A Helical Minibinder on the Strands of Acyloxyacyl Hydrolase

The surface that the binder covers on this acyloxyacyl hydrolase from Rhodobacterales is built mostly of beta strands. It is rich in phenylalanine and aliphatic side chains, with polar groups scattered along the strands and in the adjoining loops. A minibinder of 63 residues lays two helices across it. None of the binders described here has been made or assayed, and their structures and binding outcomes are all computed.

Target sequence: MKRHLISLLACGLGLPGSALADSSVIGLTRDGTNRGSGIVAEYHWTGALAEGDRFTAGWATSVLADNNHNGFVGFGVSAEYQISGQNFIEASFMPGYYKEGDVDLGGHMHFRSTLGIGTNITDSAALSFAFSHISNGGLNDRNPGMDMVMLRLTRRY

Starting binder sequence: VDDDDDDEDDEDDLDPDNPHMKFFRKFFKLMKKILKNNGKMDEKDEKVLKIFKKFFYFAMALR

Here is the predicted structure of the unmutated complex.
Amino acid sequence: MKRHLISLLACGLGLPGSALADSSVIGLTRDGTNRGSGIVAEYHWTGALAEGDRFTAGWATSVLADNNHNGFVGFGVSAEYQISGQNFIEASFMPGYYKEGDVDLGGHMHFRSTLGIGTNITDSAALSFAFSHISNGGLNDRNPGMDMVMLRLTRRY
Amino acid sequence: VDDDDDDEDDEDDLDPDNPHMKFFRKFFKLMKKILKNNGKMDEKDEKVLKIFKKFFYFAMALR
């Protein structure tokens, strides 16, 4: 009845695995090189690719916009590892589309990598601090790259 | 404690002149200090942190 609809709808929205994301992220970003500040929002399908005692890997999608009028939209993979206690390590790698505003990074196709640490505040909320890098991977001769720090708030459904 | 000499050599070997790597190294040292001061990191946790660092380093080196 509705099974084919769910499978086909994943194509346009990037909703693989189960149709529903199981966590979201809102964050603040700072690019000190270009004096940019921005916001990031993400949806995650944690565990869709791998799930273990303290390790998950899954799909993720993200949008980012800053006050230098730059934007990024990406879809890729993320991983999370729970350290003893409430702390965790997180990482992601997202191919995506860079929309230049005031900062020319060399083309549209870019790759965002993120590495951070965080703490689970409650069963459904976490706070993390991360370093992120955006580059075009050499797809364009001009590739200055962008480095950001992020303060991230995660809600787990 | 005497625990901060083991990892720095690997970072310096990969790309010492890259300013993005320089920023990341400073951030990663801060991350490590925060994790060690605020929680228990056993031997497996430290190994996983190194694996995550190596993947991130590789991703930055691809640029």

In the starting complex, the binder's first helix runs from a polar site around target Asp147, past Phe131 and Leu115, to Ile117 and Ile83. The second helix returns from target Arg54 and Tyr81 toward Phe93 and His133. Each candidate carries one or more binder mutations and is compared with the baseline, the best design so far, from which it is made.

The candidate combining p.Leu35Ile, p.Lys44Arg and p.Leu49Tyr is set against the starting baseline, and its predicted binding is far inferior. In the baseline, binder Leu35 on the first helix rests against target Ile83 and Ile117. On the second helix, Leu49 meets target Ile89, and Lys44 lies near the like charge of target Arg54. The candidate cannot be placed reliably, so its contacts are unknown. Altered branching or a bulky phenol may fit poorly among the isoleucines, but no single mutation can be blamed.

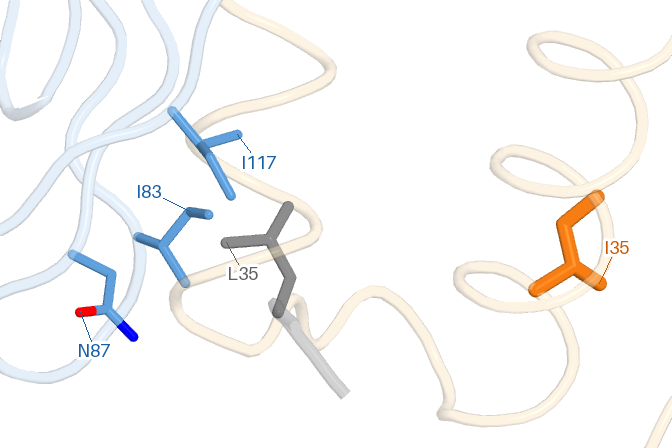
The p.Leu35Ile site, with the candidate laid onto the baseline pose, shows the old side chain in gray, the new one in orange, and target Ile83, Asn87 and Ile117 in blue. These views use one predicted model apiece and draw its polar contacts as dashes; the text goes by what most predictions agree on, which may be fewer bonds.

The mutations p.Asp12Glu, p.Phe23Met and p.Asn38Ala are evaluated together, and the predicted effect on binding is neutral. Methionine at position 23 of the first helix lies against target Phe131 and Asp147 just as phenylalanine does, which suggests that the ring is dispensable. The other sites are in binder loops: residue 12 has no lasting contact in either form, and residue 38 only grazes target Asn87. Binder Arg63 loses backbone hydrogen bonds to target Gly137 and Asn143, and the baseline stands.

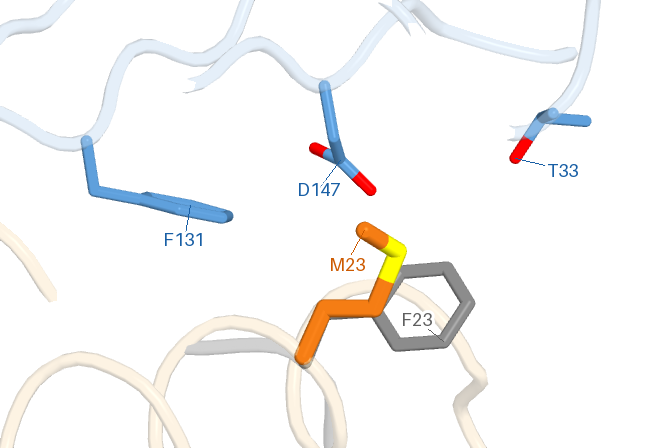
The p.Phe23Met mutation is shown beside target Thr33, Phe131 and Asp147.

With p.Phe52Leu, modelled affinity appears lower than that of the baseline. Binder Phe52 reaches from the second helix to target Phe55, Ala79, Ile89, Glu90, Ala91 and Leu115, whereas leucine retains only Leu115. Hydrophobic character alone seems insufficient here, probably because it takes a broad ring to span these strands.

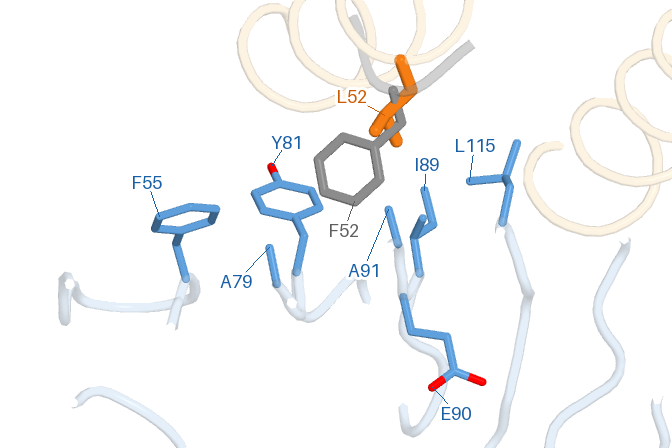
The p.Phe52Leu mutation is shown among target Phe55, Ala79, Tyr81, Ile89, Glu90, Ala91 and Leu115.

Set against the baseline, the p.Phe28Arg candidate is inferior in computed binding. Phenylalanine at this first-helix position leans on target Leu115, while arginine finds no stable partner. Contacts shift elsewhere in both directions, but the likely cost is the exchange of nonpolar packing for a charge that leucine cannot complement.

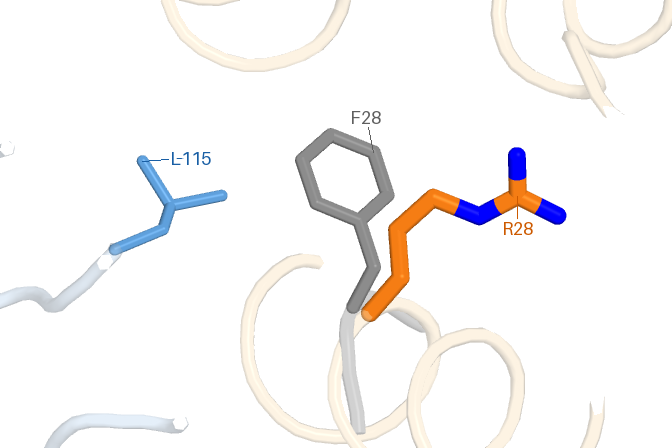
The p.Phe28Arg mutation is shown with target Leu115.

When p.His20Leu, p.Phe24His and p.Arg63Tyr are evaluated together, the prediction is strongly unfavorable. In the baseline's first helix, His20 hydrogen bonds to target Asp147 and the backbone of Pro144, and Phe24 covers target Leu115 and Phe131. The binder's terminal Arg63 bonds through its backbone to target Gly137, Gly138 and Asn143. Leucine cannot reproduce the histidine's side-chain bonds, and histidine is more polar than phenylalanine, but without a dependable bound structure the cause remains open.

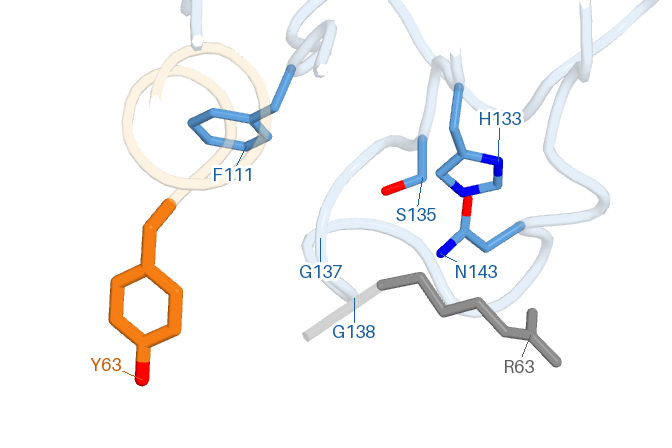
The p.Arg63Tyr site, with the candidate laid onto the baseline pose, is shown near target Phe111, His133, Ser135, Gly137, Gly138 and Asn143.

For p.Phe23Arg, predicted affinity appears higher than that of the baseline. Arginine preserves the phenylalanine's packing against target Phe131 and Asp147, and adds a salt bridge to Asp147 and a hydrogen bond to target Thr33. Its aliphatic stem plausibly does the work of phenylalanine or methionine, while its charged tip engages polar groups that neither can satisfy. This candidate becomes the baseline.

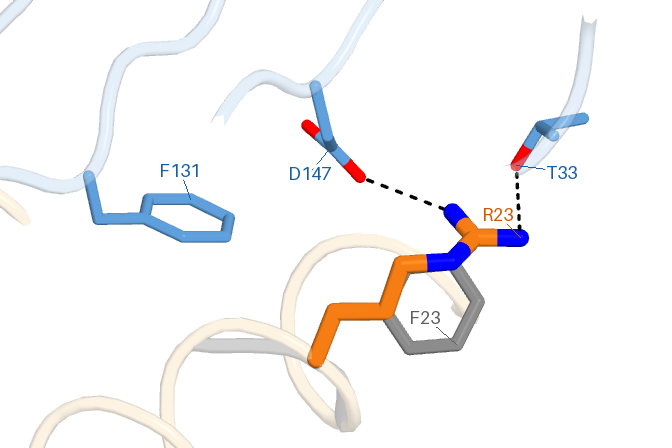
The p.Phe23Arg mutation is shown beside target Thr33, Phe131 and Asp147.

The p.Lys44Glu candidate is set against this new baseline, and its predicted binding is indistinguishable. Here the lysine, early in the second helix, only brushes target Tyr81, and glutamate brushes both Tyr81 and Arg54. Opposite charges could attract, but no salt bridge forms, and the position is perhaps too peripheral to matter. Lysine stays.

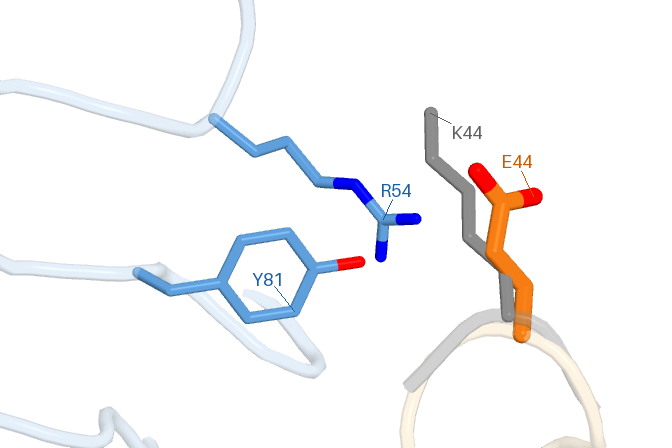
The p.Lys44Glu mutation is shown with target Arg54 and Tyr81.

Evaluated for its effect on binding, p.Lys40Pro is predicted to be neutral. In the loop between the binder's helices, Lys40 makes a backbone hydrogen bond to target Ser84. Proline gives this up and only skims target Ile83 and Ser84, while the backbone of binder Asn38 gains a bond to target Asn87. The changes may offset each other, and the mutation is not retained.

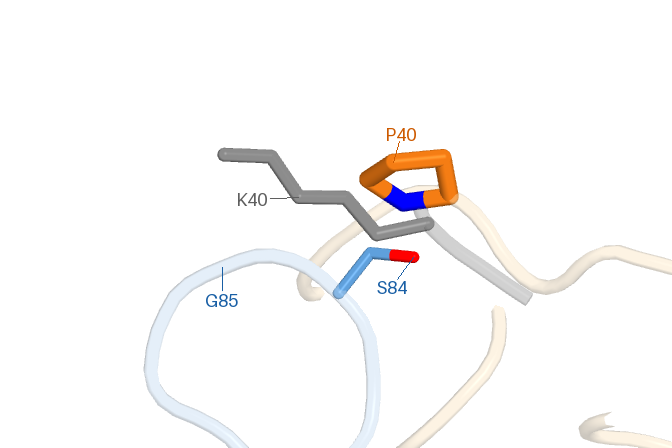
The p.Lys40Pro mutation is shown with target Ser84 and Gly85.

With p.Ala59Leu, expected affinity seems much the same as the baseline's. Either side chain at this second-helix position contacts target Phe93. With leucine present, however, binder Phe55 loses touch with that ring, and binder Phe52 parts from target Phe55. The added bulk appears to rearrange the packing without improving it, and alanine remains.

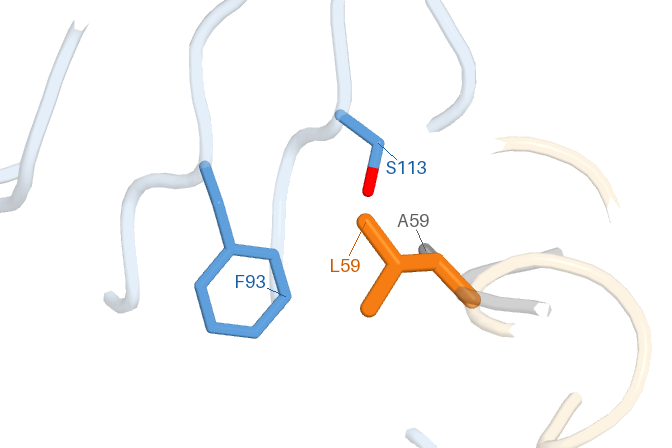
The p.Ala59Leu mutation is shown with target Phe93 and Ser113.

Compared with the baseline, the p.Leu62Met candidate is about equal in modelled binding. Leu62, at the end of the binder's second helix, has only a glancing contact with target Gly137, and methionine has none that persists. This side chain probably contributes little, and the baseline is unchanged.

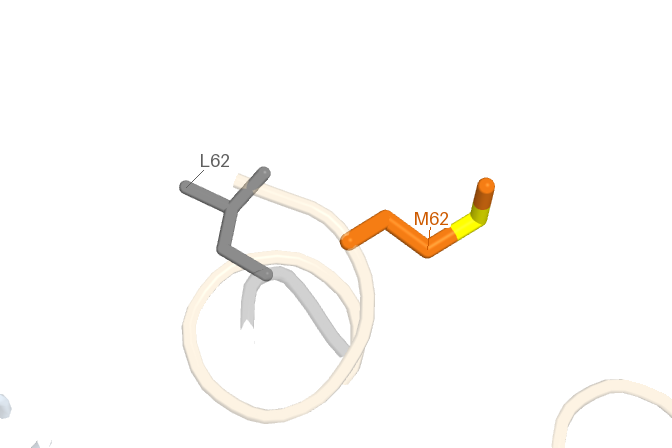
The p.Leu62Met mutation is shown with no target residue near enough to be drawn.

The mutation p.His20Tyr is evaluated, and its computed effect on binding is strongly unfavorable. Binder His20 nestles against target His133, Gly145 and Asp147. Tyrosine keeps these neighbors and the bond to the Pro144 backbone, extends its packing to Pro144 and Met146, and bonds to the backbone of Gly145, but it loses the hydrogen bond to Asp147. That bond, or the compact fit of the imidazole, may matter more than added surface. The earlier candidate with leucine here is consistent with this reading.

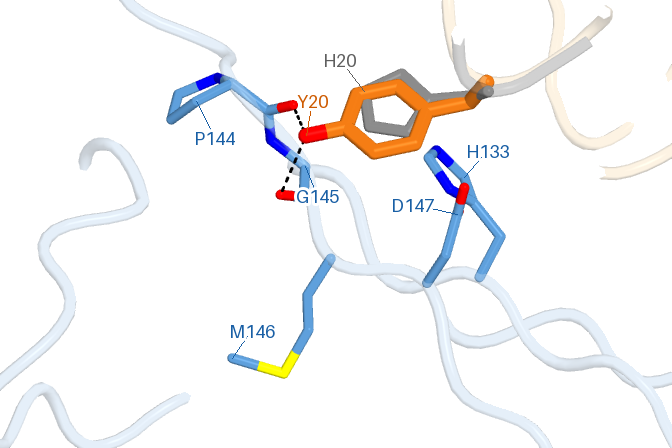
The p.His20Tyr mutation is shown among target His133, Pro144, Gly145, Met146 and Asp147.

For p.Phe24Leu, predicted affinity seems lower than the baseline's. The binder's phenylalanine bridges target Leu115 and Phe131, whereas leucine reaches only Phe131, and nearby binder Phe27 loses its contact with target Val149. The loss may reflect how leucine fits among its neighbors in this particular baseline, and need not be a matter of size.

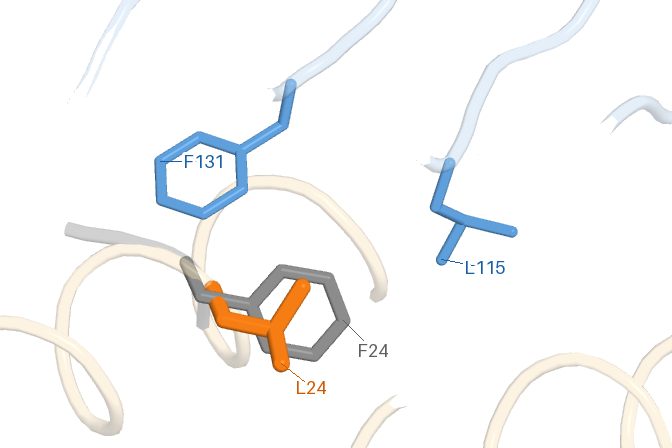
The p.Phe24Leu mutation is shown with target Leu115 and Phe131.

The candidate bearing p.Phe56Gln, p.Leu62Ala and p.Arg63Met is set against the baseline, and its predicted binding is superior. On the second helix, Gln56 gives up the phenylalanine's contact with target Phe131 but still lies along Ser113, Thr114 and Leu115. It also hydrogen bonds to the Ser113 side chain and the backbones of Ser113 and Thr114, a role suited to an amide that can both donate and accept.

Binder Ala62 makes no lasting contact. Met63 replaces an arginine that in this baseline only grazes target Ser135 and Asn143. Its nonpolar side chain settles against target Phe93, Phe111 and Gly137, and its backbone bonds to Ser135, Gly137 and Asn143. The gain cannot be assigned to any one mutation, and all three pass into the new baseline.

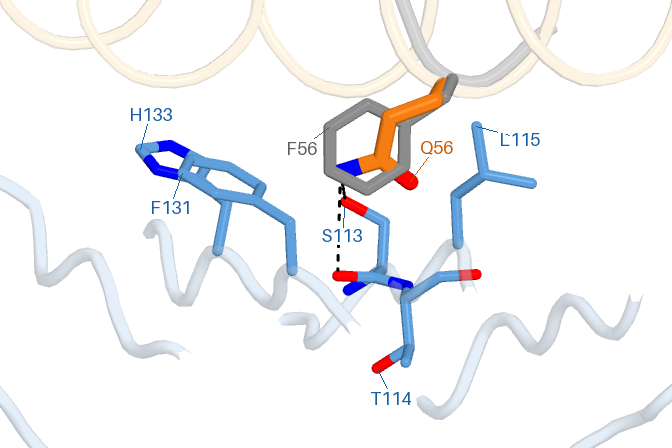
The p.Phe56Gln mutation is shown among target Ser113, Thr114, Leu115, Phe131 and His133.

Evaluated on this background, p.Phe24Ala has a neutral predicted effect on binding. Like leucine before it, alanine keeps target Phe131 and loses Leu115. This time, however, binder Phe28 gains contact with target Phe131, and binder Lys53 with target Leu115. Such compensation may explain why the smaller residue is tolerated, although the different baselines prevent a direct comparison with leucine. Phe24 is retained.

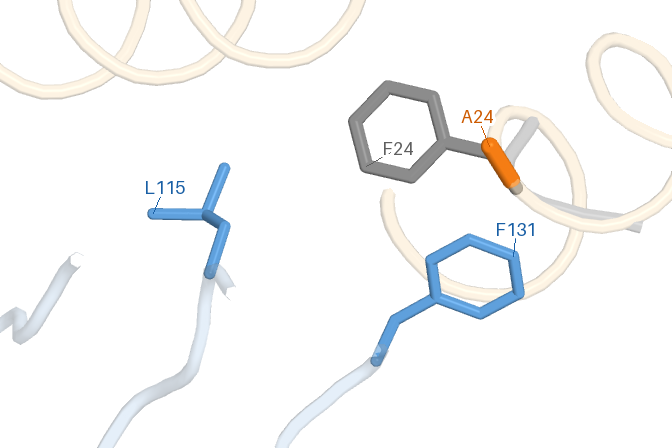
The p.Phe24Ala mutation is shown with target Leu115 and Phe131.

With p.Gln56Lys, computed affinity appears far lower than the baseline's. The glutamine's hydrogen bonds and packing along target Ser113, Thr114 and Leu115 disappear, and lysine establishes nothing stable in their place. Its ammonium group cannot accept a hydrogen bond and is probably costly to bury at a site with no countercharge.

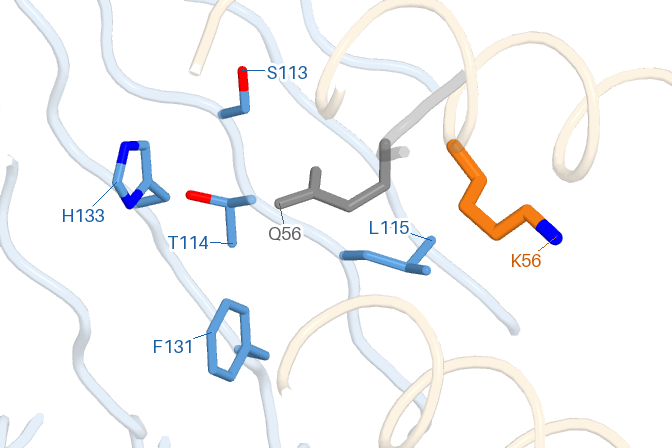
The p.Gln56Lys mutation is shown among target Ser113, Thr114, Leu115, Phe131 and His133.

The p.Gln56Arg candidate is set against the same baseline, and its modelled binding is far inferior. Arginine also forfeits the glutamine's hold on the target strand from Ser113 to Leu115, despite its many hydrogen bond donors. Since both phenylalanine and glutamine can pack here, the site appears to accommodate quite different neutral residues while excluding long, positively charged ones.

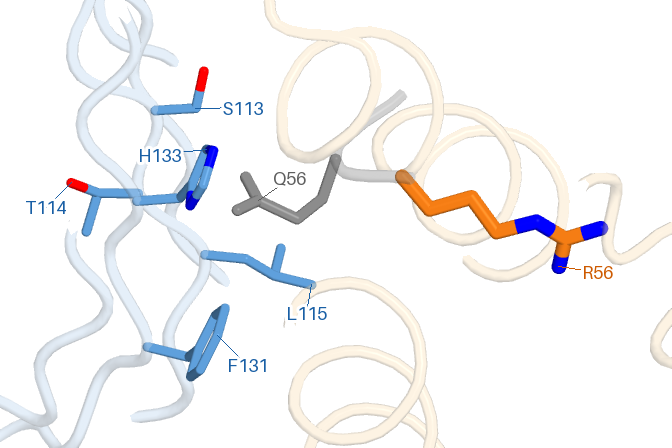
The p.Gln56Arg mutation is shown among target Ser113, Thr114, Leu115, Phe131 and His133.

The mutations p.Leu14Val, p.Met60Ile and p.Met63Arg are evaluated together, and the prediction for binding is neutral. Binder loop residue 14 has no steady partner in either form. On the second helix, Ile60 keeps the methionine's contact with target His133 but loses Phe131. Arg63 gives up the packing against target Phe93 and Phe111, yet hydrogen bonds to Gly137, Gly138 and Asn143. Polar contacts may therefore substitute for nonpolar ones at the terminus, though the accompanying mutations leave this uncertain. None is carried forward.

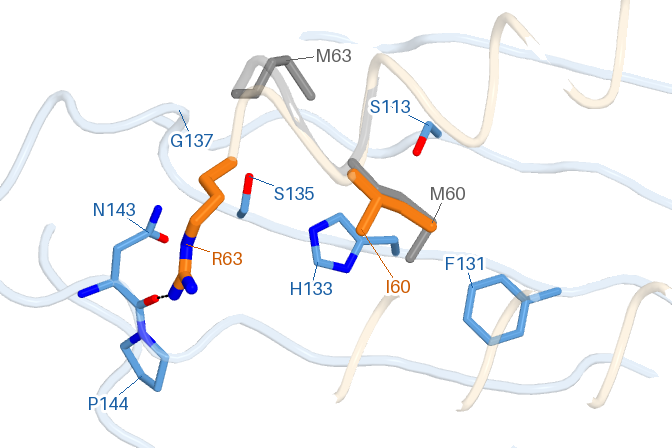
The p.Met63Arg and p.Met60Ile mutations are shown with target Ser113, Phe131, His133, Ser135, Gly137, Asn143 and Pro144.

The best design overall carries p.Phe23Arg, p.Phe56Gln, p.Leu62Ala and p.Arg63Met. It is predicted to bind better than the starting design, and its interface is modelled with confidence.

Final binder sequence: VDDDDDDEDDEDDLDPDNPHMKRFRKFFKLMKKILKNNGKMDEKDEKVLKIFKKFQYFAMAAM

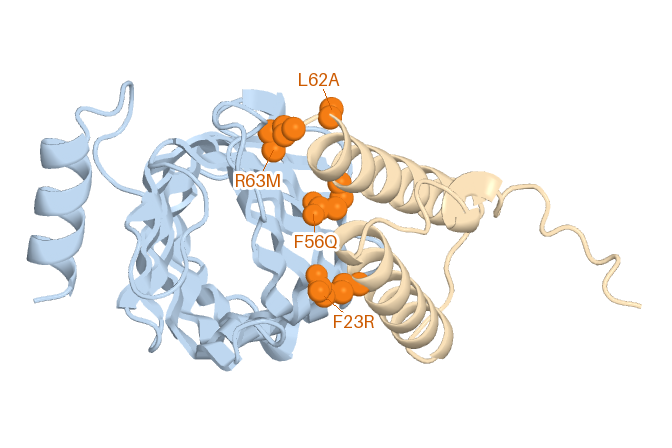
The whole final complex is shown with the target in pale blue, the binder in pale orange, and the side chains that differ from the start as orange spheres.

Against this target, the predictions favor a broad hydrophobic face with a few well-placed polar groups. The face calls for an aromatic ring at binder position 52, spanning the strands around target Ile89 and Ala91, and a nonpolar residue such as phenylalanine at position 28, over target Leu115. Binder Phe27, Met31, Leu35 and Leu49 extend that face, and Asp45 pairs with target Arg54, although none of these is varied alone. The favored polar groups are binder His20 and Arg23, both engaging target Asp147. A neutral amide at position 56, along target Ser113 and Thr114, is favored in combination with binder Ala62 and Met63.

The predictions argue against positive charge at binder positions 28 and 56, tyrosine at 20 and leucine at 52. Position 24 is most safely left as phenylalanine, since leucine is unfavorable in one setting while alanine is tolerated in another. The individual mutations at 40, 44, 59 and 62 make little difference to expected binding, which suggests that these positions allow more freedom.